The target is a globin-sensor domain-containing protein.

Target sequence: MATPPDAETVSAPAAPLDFERLVAAVLPLDHYHRELEPLLPDLVRIVQLNDQLNGAFRRIADRAGFAEGGEVERKHLGDDAEAVHTFFEYVYFASPAFLSTVGEWPLGGVRG

Starting nanobody, numbered sequentially along the chain: EVQLVESGGGLVQPGGSLRLSCAASGFTLNNYVAAWFRQAPGKEREFVAESLFPRLIRYGASVVGRFTMSRDDSKNTVYLQMNSLRAEDTAVYYCAAKPIINIPGDYDYWGQGTLVTVSS

Predicted structure:
């Protein structure tokens, strides 16, 4: 009787990724990285709680070989690039950095 | 059952202030995005403000600088402080919420609304 192959273990469940390290590695690839860096803990929390974003970051990690020490590069964003950018942009418009810029500009006044 | 209940609406003169409250029940706000919307008669519903977390708050262009949203997760309540009120701020104000899992999606839960009238 053949023994089951060692590879029969069901694909490892979504093992806990180091999302703090992962989000920190992805963030520099985005336009808003400087403004969002102070908010990294908040970004991580959203990514962990939002199923679409969680999936996107897991796919990016897989493409980069991140669990095996690979580095995340722009090419690894793949089809998730737009979702990741939209997420960072969404948080940027809620950030203290953005709000301070609005406070510096007149709100839509008509001169004269 | 999830409920959002607004309060604090009323009649106020231009330049005045009002503070709206929205009490949440049936869920805890700490993993939810909360927001304020408003709708004037005959107009489309307008985004006012939303809070991802207590310090991550986004405002509509028409109210930024005049309105301040806050939340007190220990009381499961969000607030909208409205200052420098204008006639065009007259509307029914609605509280809304969605789980963080629905970003950027639509809001799932809505309150009944509270009327704010800004008039001389």
């Amino acid at each position: 009787m053949a023994t089951p192959p060692d590879a029969e273990t069901v694909s490892a469940p979504a093992a806990p990724l180091d999302f703090e390290r992962l989000v920190a590695a992805v963030l520099p690839l985005d336009h808003y990285h400087r403004e969002l860096e102070p908010l990294l803990p908040d970004l991580v929390r959203i990514v962990q709680l939002n199923d679409q974003l969680n999936g996107a970051f897991r796919r990016i990690a897989d493409r980069a070989g991140f669990a095996e020490g690979g580095e995340v590069e722009r090419k690894h964003l793949g089809d998730d690039a737009e979702a990741v950018h939209t997420f960072f942009e969404y948080v940027y418009f809620a950030s203290p950095a953005f709000l301070s810029t609005v406070g510096e500009w007149p709100l839509g006044g008509v001169r004269g | 059952e999830v409920q959002l209940v607004e309060s604090g609406g009323g009649l106020v003169q231009p330049g005045g202030s009002l503070r709206l409250s929205c009490a949440a029940s049936g869920f805890t706000l700490n993993n939810y995005v909360a927001a304020w919307f408003r709708q004037a008669p005959g107009k489309e519903r307008e985004f006012v403000a939303e809070s991802l977390f207590p310090r991550l708050i986004r405002y509509g262009a028409s109210v930024v600088g005049r309105f301040t949203m806050s939340r007190d997760d220990s009381k499961n309540t969000v607030y909208l402080q409205m200052n420098s009120l204008r006639a065009e701020d007259t509307a029914v104000y609605y509280c809304a919420a969605k789980p963080i899992i629905n970003i950027p999606g639509d809001y799932d839960y809505w309150g009944q609304g509270t009327l704010v009238t800004v008039s001389s």

All structures and outcomes here are computed predictions, untested by experiment.

In silico, aspartate in place of the binder's Phe53 (CDR2) and glycine in place of its Ile101 (CDR3) should raise affinity. The starting design has no reliable placement, whereas this mutant puts Gly101 lightly against target Leu49 and Asn50, and Asp53 near the similarly charged target Asp42. These contacts do not explain the gain, and neither edit can be credited alone. Both are kept.

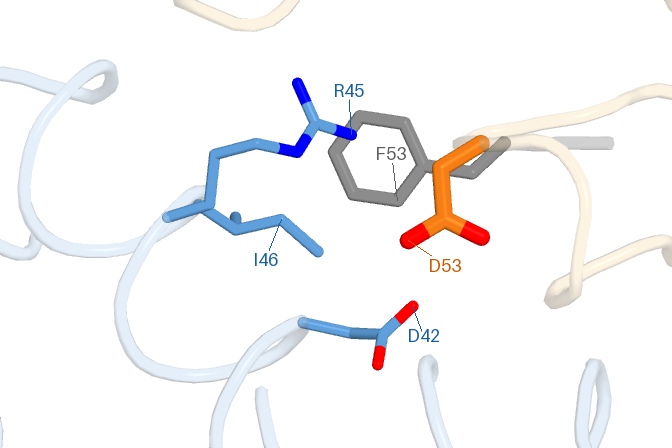
Aspartate (orange) in place of Phe53 (gray), with target Asp42, Arg45 and Ile46 (blue). Dashes in these pictures mark polar contacts in a single prediction; some don't hold up in repeat predictions, and the text doesn't count them.

Tyrosine in place of Arg58 in CDR2 is predicted to destabilize the complex relative to the best design so far. Arginine rests against target Tyr90 and Ala94, while the mutant cannot be placed reliably. A large, rigid ring may fit poorly here, and arginine stays.

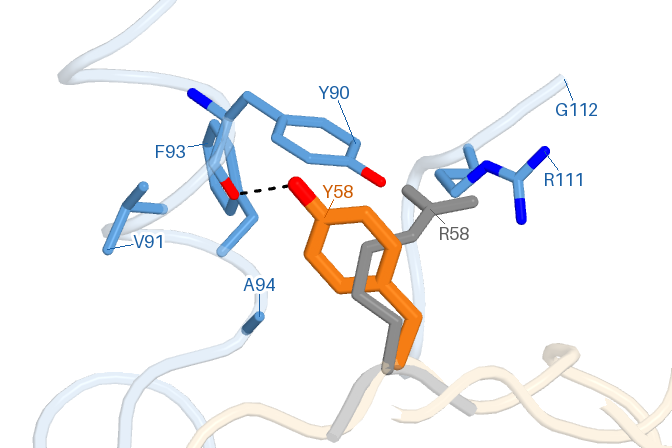
Tyrosine in place of Arg58, with target Tyr90, Val91, Phe93 and Ala94.

Modelled with tyrosine in place of Ile100 in CDR3, the nanobody seems a much weaker binder. Isoleucine lies against target Ile46 and Leu49, its backbone hydrogen-bonded to target Asn50. Tyrosine leaves no dependable binding mode, perhaps being too bulky for this hydrophobic patch, and is dropped.

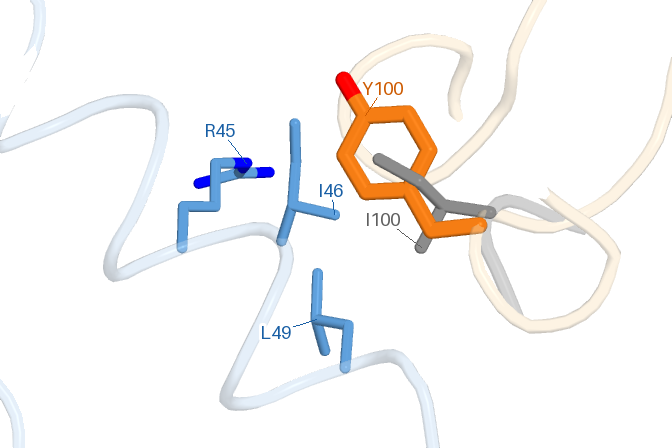
Tyrosine in place of Ile100, with target Arg45, Ile46 and Leu49.

With phenylalanine in place of Pro104 in CDR3, the binder's predicted hold tightens. Proline makes no consistent contact, whereas the aromatic ring reaches target Thr86 and Tyr90. The added packing probably outweighs the loss of a backbone hydrogen bond from binder Ile103 to target Asn50. The edit is carried forward.

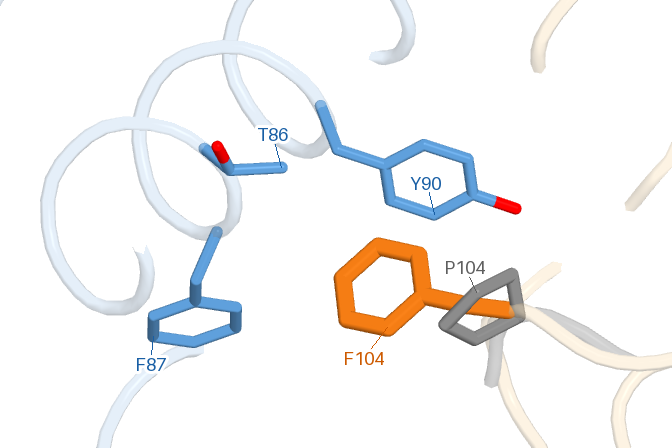
Phenylalanine in place of Pro104, with target Thr86, Phe87 and Tyr90.

By computation, phenylalanine in place of Ile103 in CDR3 should lower affinity. Isoleucine touches target Tyr90, and the ring adds target Asn50 and Leu53. The wider contact does not explain the decline, though crowding is possible. Isoleucine stays.

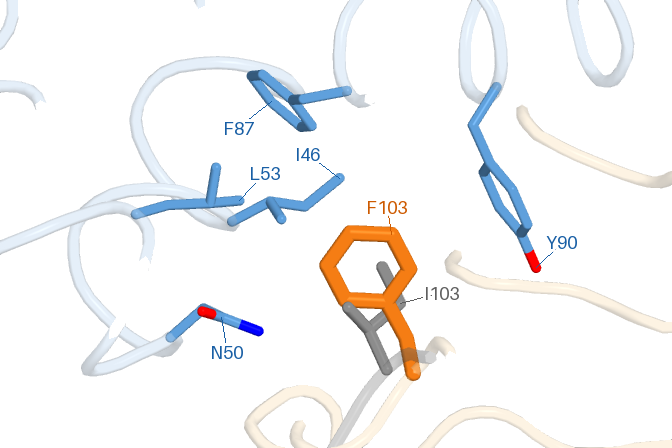
Phenylalanine in place of Ile103, with target Asn50, Leu53 and Tyr90.

Aspartate in place of Asn30 (CDR1) and glutamate in place of Asp53 (CDR2) together destabilize the modelled complex. Position 30 keeps its backbone hydrogen bond to target Arg45. Glu53 gains a salt bridge to that arginine but presses against the negative target Asp42, and binder Asn31 loses contact with target Leu49. Repulsion and lost packing may outweigh the bridge. Neither edit is kept.

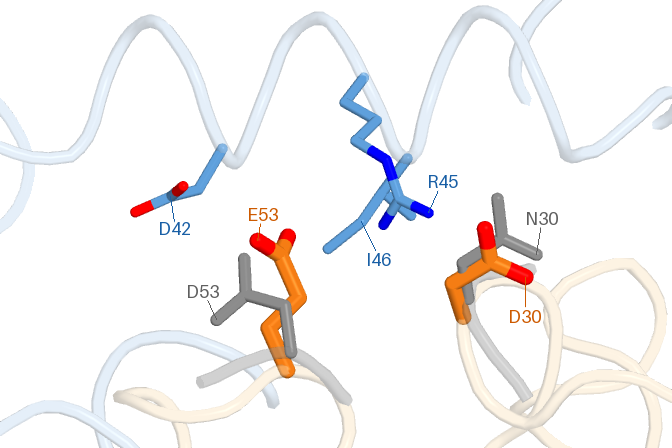
Glutamate in place of Asp53 and aspartate in place of Asn30, with target Asp42 and Arg45.

The mutant with proline in place of Leu52 in CDR2 appears, as modelled, a much stronger binder. Leucine leans on target Tyr90, while proline only grazes target Arg45, Ile46 and Tyr90. The gains lie elsewhere: binder Glu50 meets Tyr90, binder Ile103 meets Ile46, and binder Arg55 hydrogen-bonds to the backbone of target Pro38, although binder Leu56 leaves target Asp42. Proline restricts the backbone and may set the loop in a shape that suits its neighbours. This becomes the best design so far.

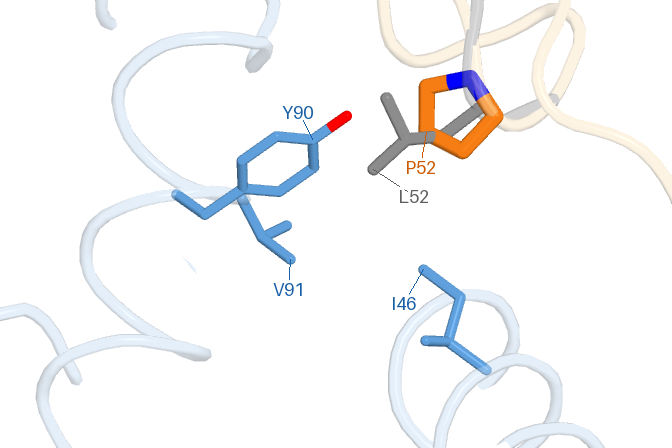
Proline in place of Leu52, with target Ile46, Tyr90 and Val91.

With arginine in place of Val33 in CDR1, the computed hold loosens sharply. Valine just brushes target Tyr90, yet the mutant has no trustworthy placement. There may be no room for a long, charged side chain, and valine remains.

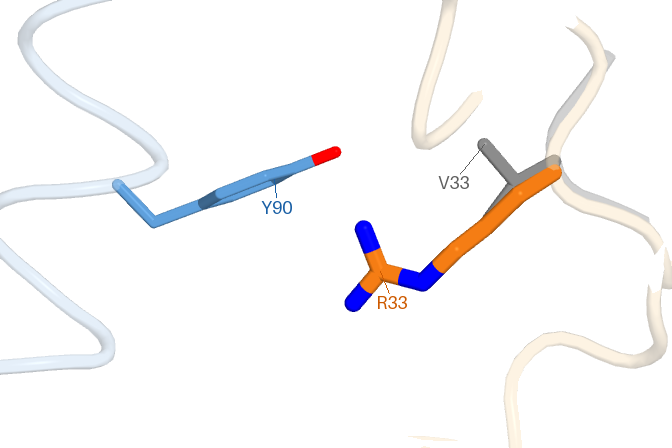
Arginine in place of Val33, overlaid on the earlier design's pose, with target Tyr90.

In silico, aspartate in place of Leu56 in CDR2 should greatly lower affinity. Leucine nestles among target Leu39, Val91 and Ala94, and with aspartate no clear binding mode emerges. Burying a charge among these nonpolar residues is probably costly. The edit is discarded.

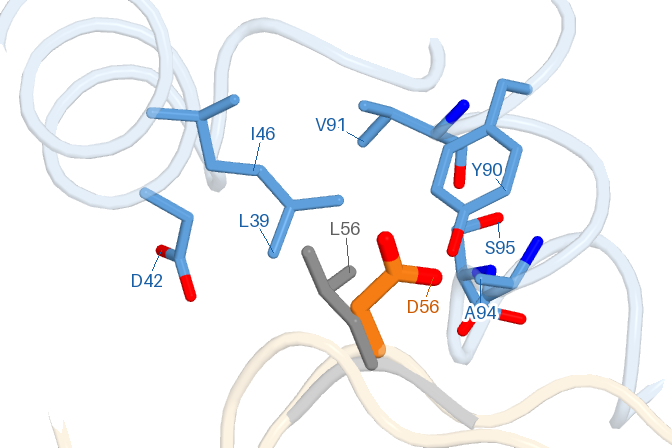
Aspartate in place of Leu56, overlaid on the earlier design's pose, with target Leu39, Val91 and Ala94.

Alanine in place of Ile57 and histidine in place of Arg58, both in CDR2, leave predicted stability about unchanged. Position 57 still hydrogen-bonds to target Ala94, backbone to backbone, which may explain its tolerance. Histidine keeps arginine's contact with Ala94, adds target Tyr90 and Phe93, and hydrogen-bonds to the Tyr90 backbone, while binder Leu56 reaches target Ser95. The extra contacts bring no net gain, and neither edit is kept.

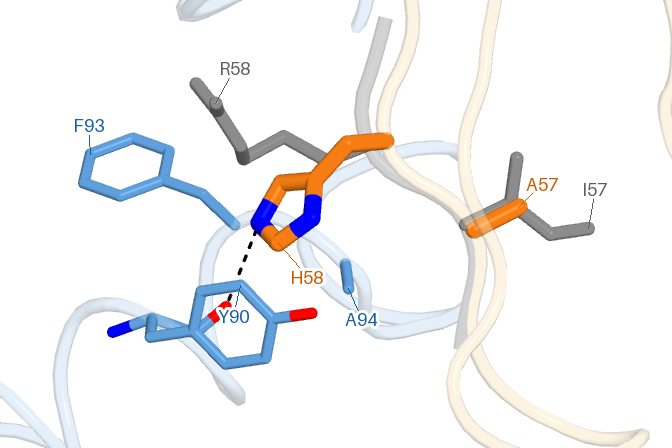
Histidine in place of Arg58 and alanine in place of Ile57, with target Tyr90, Phe93 and Ala94.

Modelled with lysine in place of Arg58 (CDR2) and tryptophan in place of Phe104 (CDR3), the mutant seems no different as a binder. Both edits conserve chemistry and partners: target Ala94 for lysine, and target Thr86, Phe87 and Tyr90 for tryptophan. Packing against target Ile46 passes from binder Ile103 to Pro52. The best design so far stands.

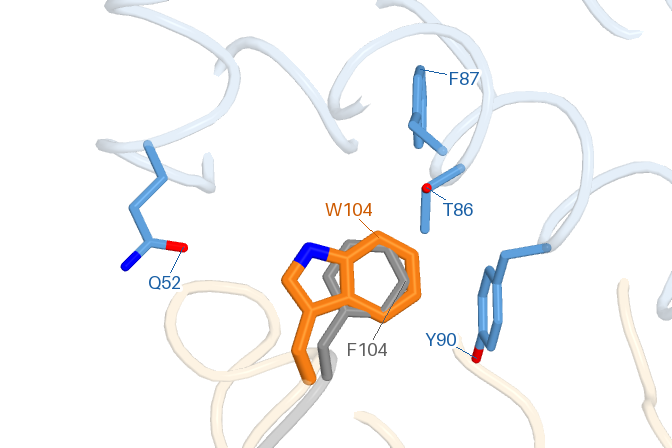
Tryptophan in place of Phe104, with target Thr86, Phe87 and Tyr90.

With valine in place of both Pro52 and Arg55 in CDR2, the predicted hold loosens greatly. Val52 meets target Ile46 and Tyr90 more fully than proline does. Val55 touches target Pro96 but lacks arginine's salt bridge to target Asp42 and hydrogen bond to target Pro38. Among other shifts, binder Ile100 loses its bond to target Asn50. Lost polar pairing or a changed loop shape could be responsible, and both edits are dropped.

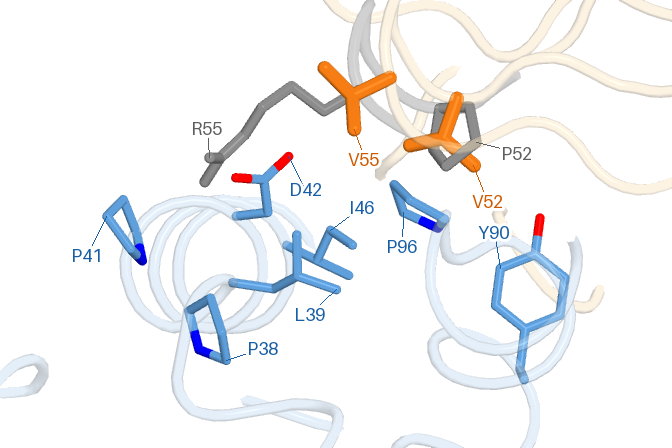
Valine in place of both Arg55 and Pro52, with target Pro38, Asp42, Ile46, Tyr90 and Pro96.

By computation, valine in place of Ile103 in CDR3 should lower affinity sharply. Isoleucine spans target Ile46 and Tyr90, but the shorter valine reaches only Tyr90. Binder Arg55 also loses its bond to target Pro38, and binder Phe104 leaves target Thr86. One methylene group may thus help seat the wider interface. Isoleucine is retained.

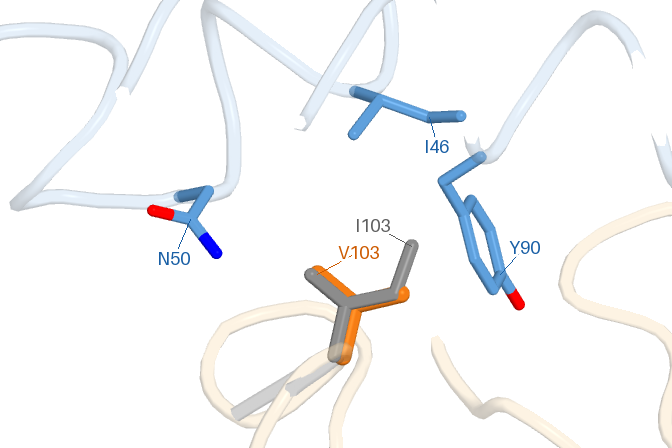
Valine in place of Ile103, with target Ile46, Asn50 and Tyr90.

Serine in place of Gly101 in CDR3 leaves the modelled complex about as stable. Either residue hydrogen-bonds to target Asn50 through its backbone, suggesting room for a small side chain. Binder Phe104 loses target Thr86, and framework Val64 loses target Val102, without evident cost. Glycine stays.

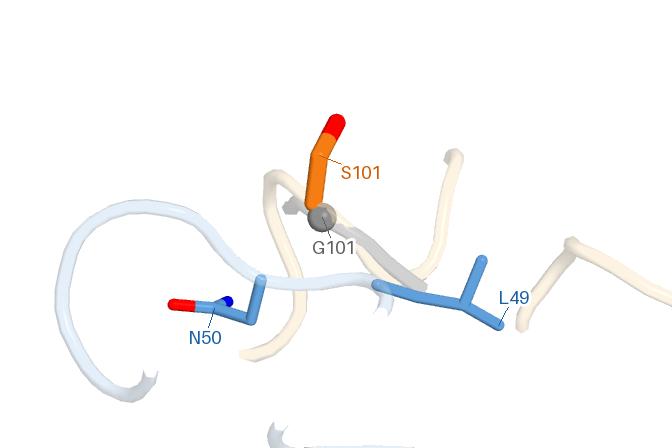
Serine in place of Gly101, with target Leu49 and Asn50.

The mutant with phenylalanine in place of Gly101 is modelled as a far weaker binder. The backbone bond to target Asn50 gives way to a glancing contact, and the nanobody docks differently. The ring probably cannot fit the earlier arrangement, and it is discarded.

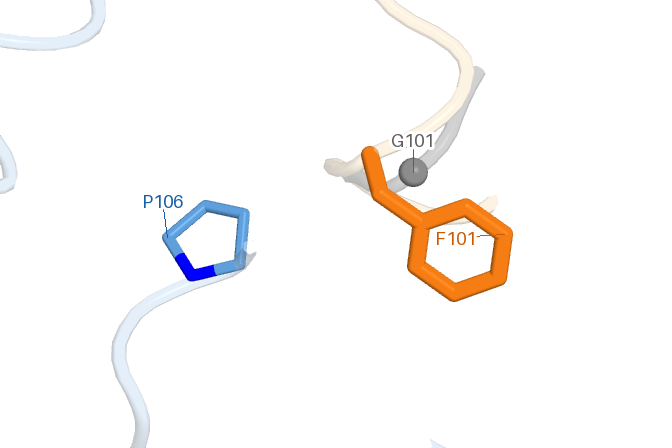
Phenylalanine in place of Gly101, with the old binder overlaid on the new pose and target Pro106 drawn.

With tyrosine in place of Phe104 in CDR3, the expected hold is essentially unchanged. The ring keeps target Thr86 and Tyr90 but loses Phe87, and binder Ile103 leaves target Ile46. Having an aromatic ring here seems to matter more than which one. Phenylalanine remains.

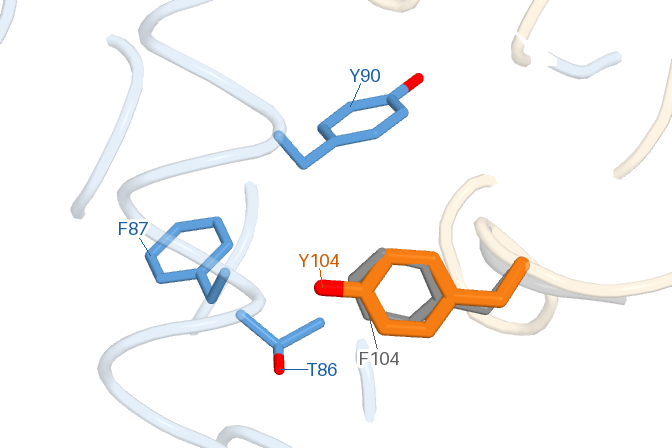
Tyrosine in place of Phe104, with target Thr86, Phe87 and Tyr90.

In silico, threonine in place of Ile100 in CDR3 should greatly lower affinity. Isoleucine covers target Ile46 and Leu49 and bonds through its backbone to target Asn50, whereas the mutant's placement is uncertain. Threonine is also branched, but smaller and polar. Together with the tyrosine mutant, this suggests that both size and hydrophobicity matter. Isoleucine stays.

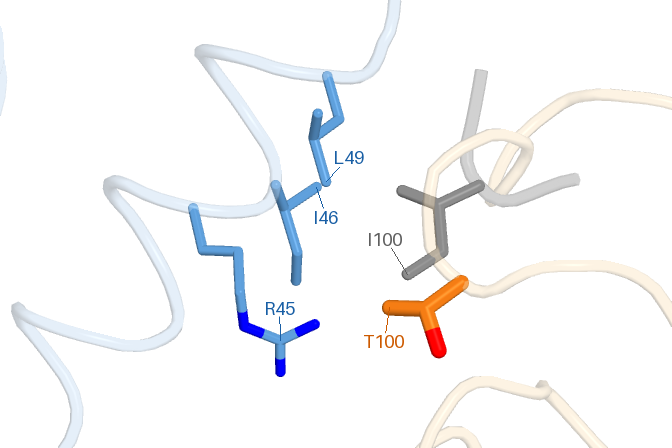
Threonine in place of Ile100, with target Arg45, Ile46 and Leu49.

The best design overall carries Pro52, Asp53, Gly101 and Phe104. It has a confidently modelled interface and is predicted to bind far better than the start.

Final sequence: EVQLVESGGGLVQPGGSLRLSCAASGFTLNNYVAAWFRQAPGKEREFVAESPDPRLIRYGASVVGRFTMSRDDSKNTVYLQMNSLRAEDTAVYYCAAKPIGNIFGDYDYWGQGTLVTVSS

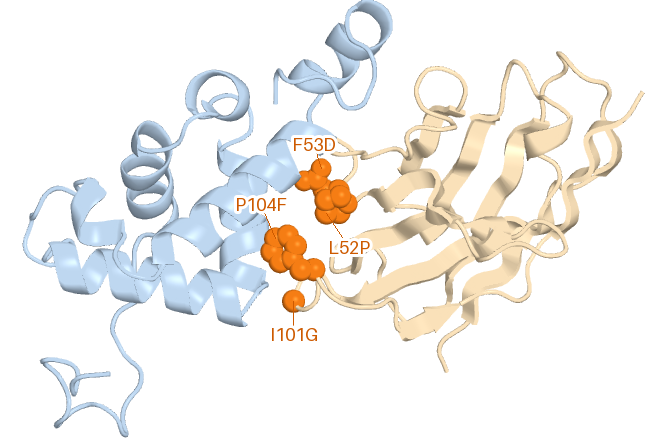
The final complex, with the target pale blue, the binder pale orange and side chains that differ from the start as orange spheres.

The predictions favor a binder that covers the target's helices with closely fitted nonpolar side chains: leucine at 56 against target Leu39, Val91 and Ala94, isoleucines at 100 and 103 across target Ile46, Leu49 and Tyr90, and an aromatic ring at 104 by target Thr86 and Tyr90. They also favor proline at 52 and glycine or serine at 101. Polar contacts surround this packing, with binder Arg55 pairing with target Asp42 and the binder's backbone bonding to target Arg45, Asn50 and Ala94. Binder positions 57 and 58 allow some variation.

The changes to avoid in the binder, as modelled, are charge at 33 or 56, bulk at 101, tyrosine at 58, added acidity at 30 combined with glutamate at 53, paired valines at 52 and 55, and larger or smaller replacements for the isoleucines at 100 and 103.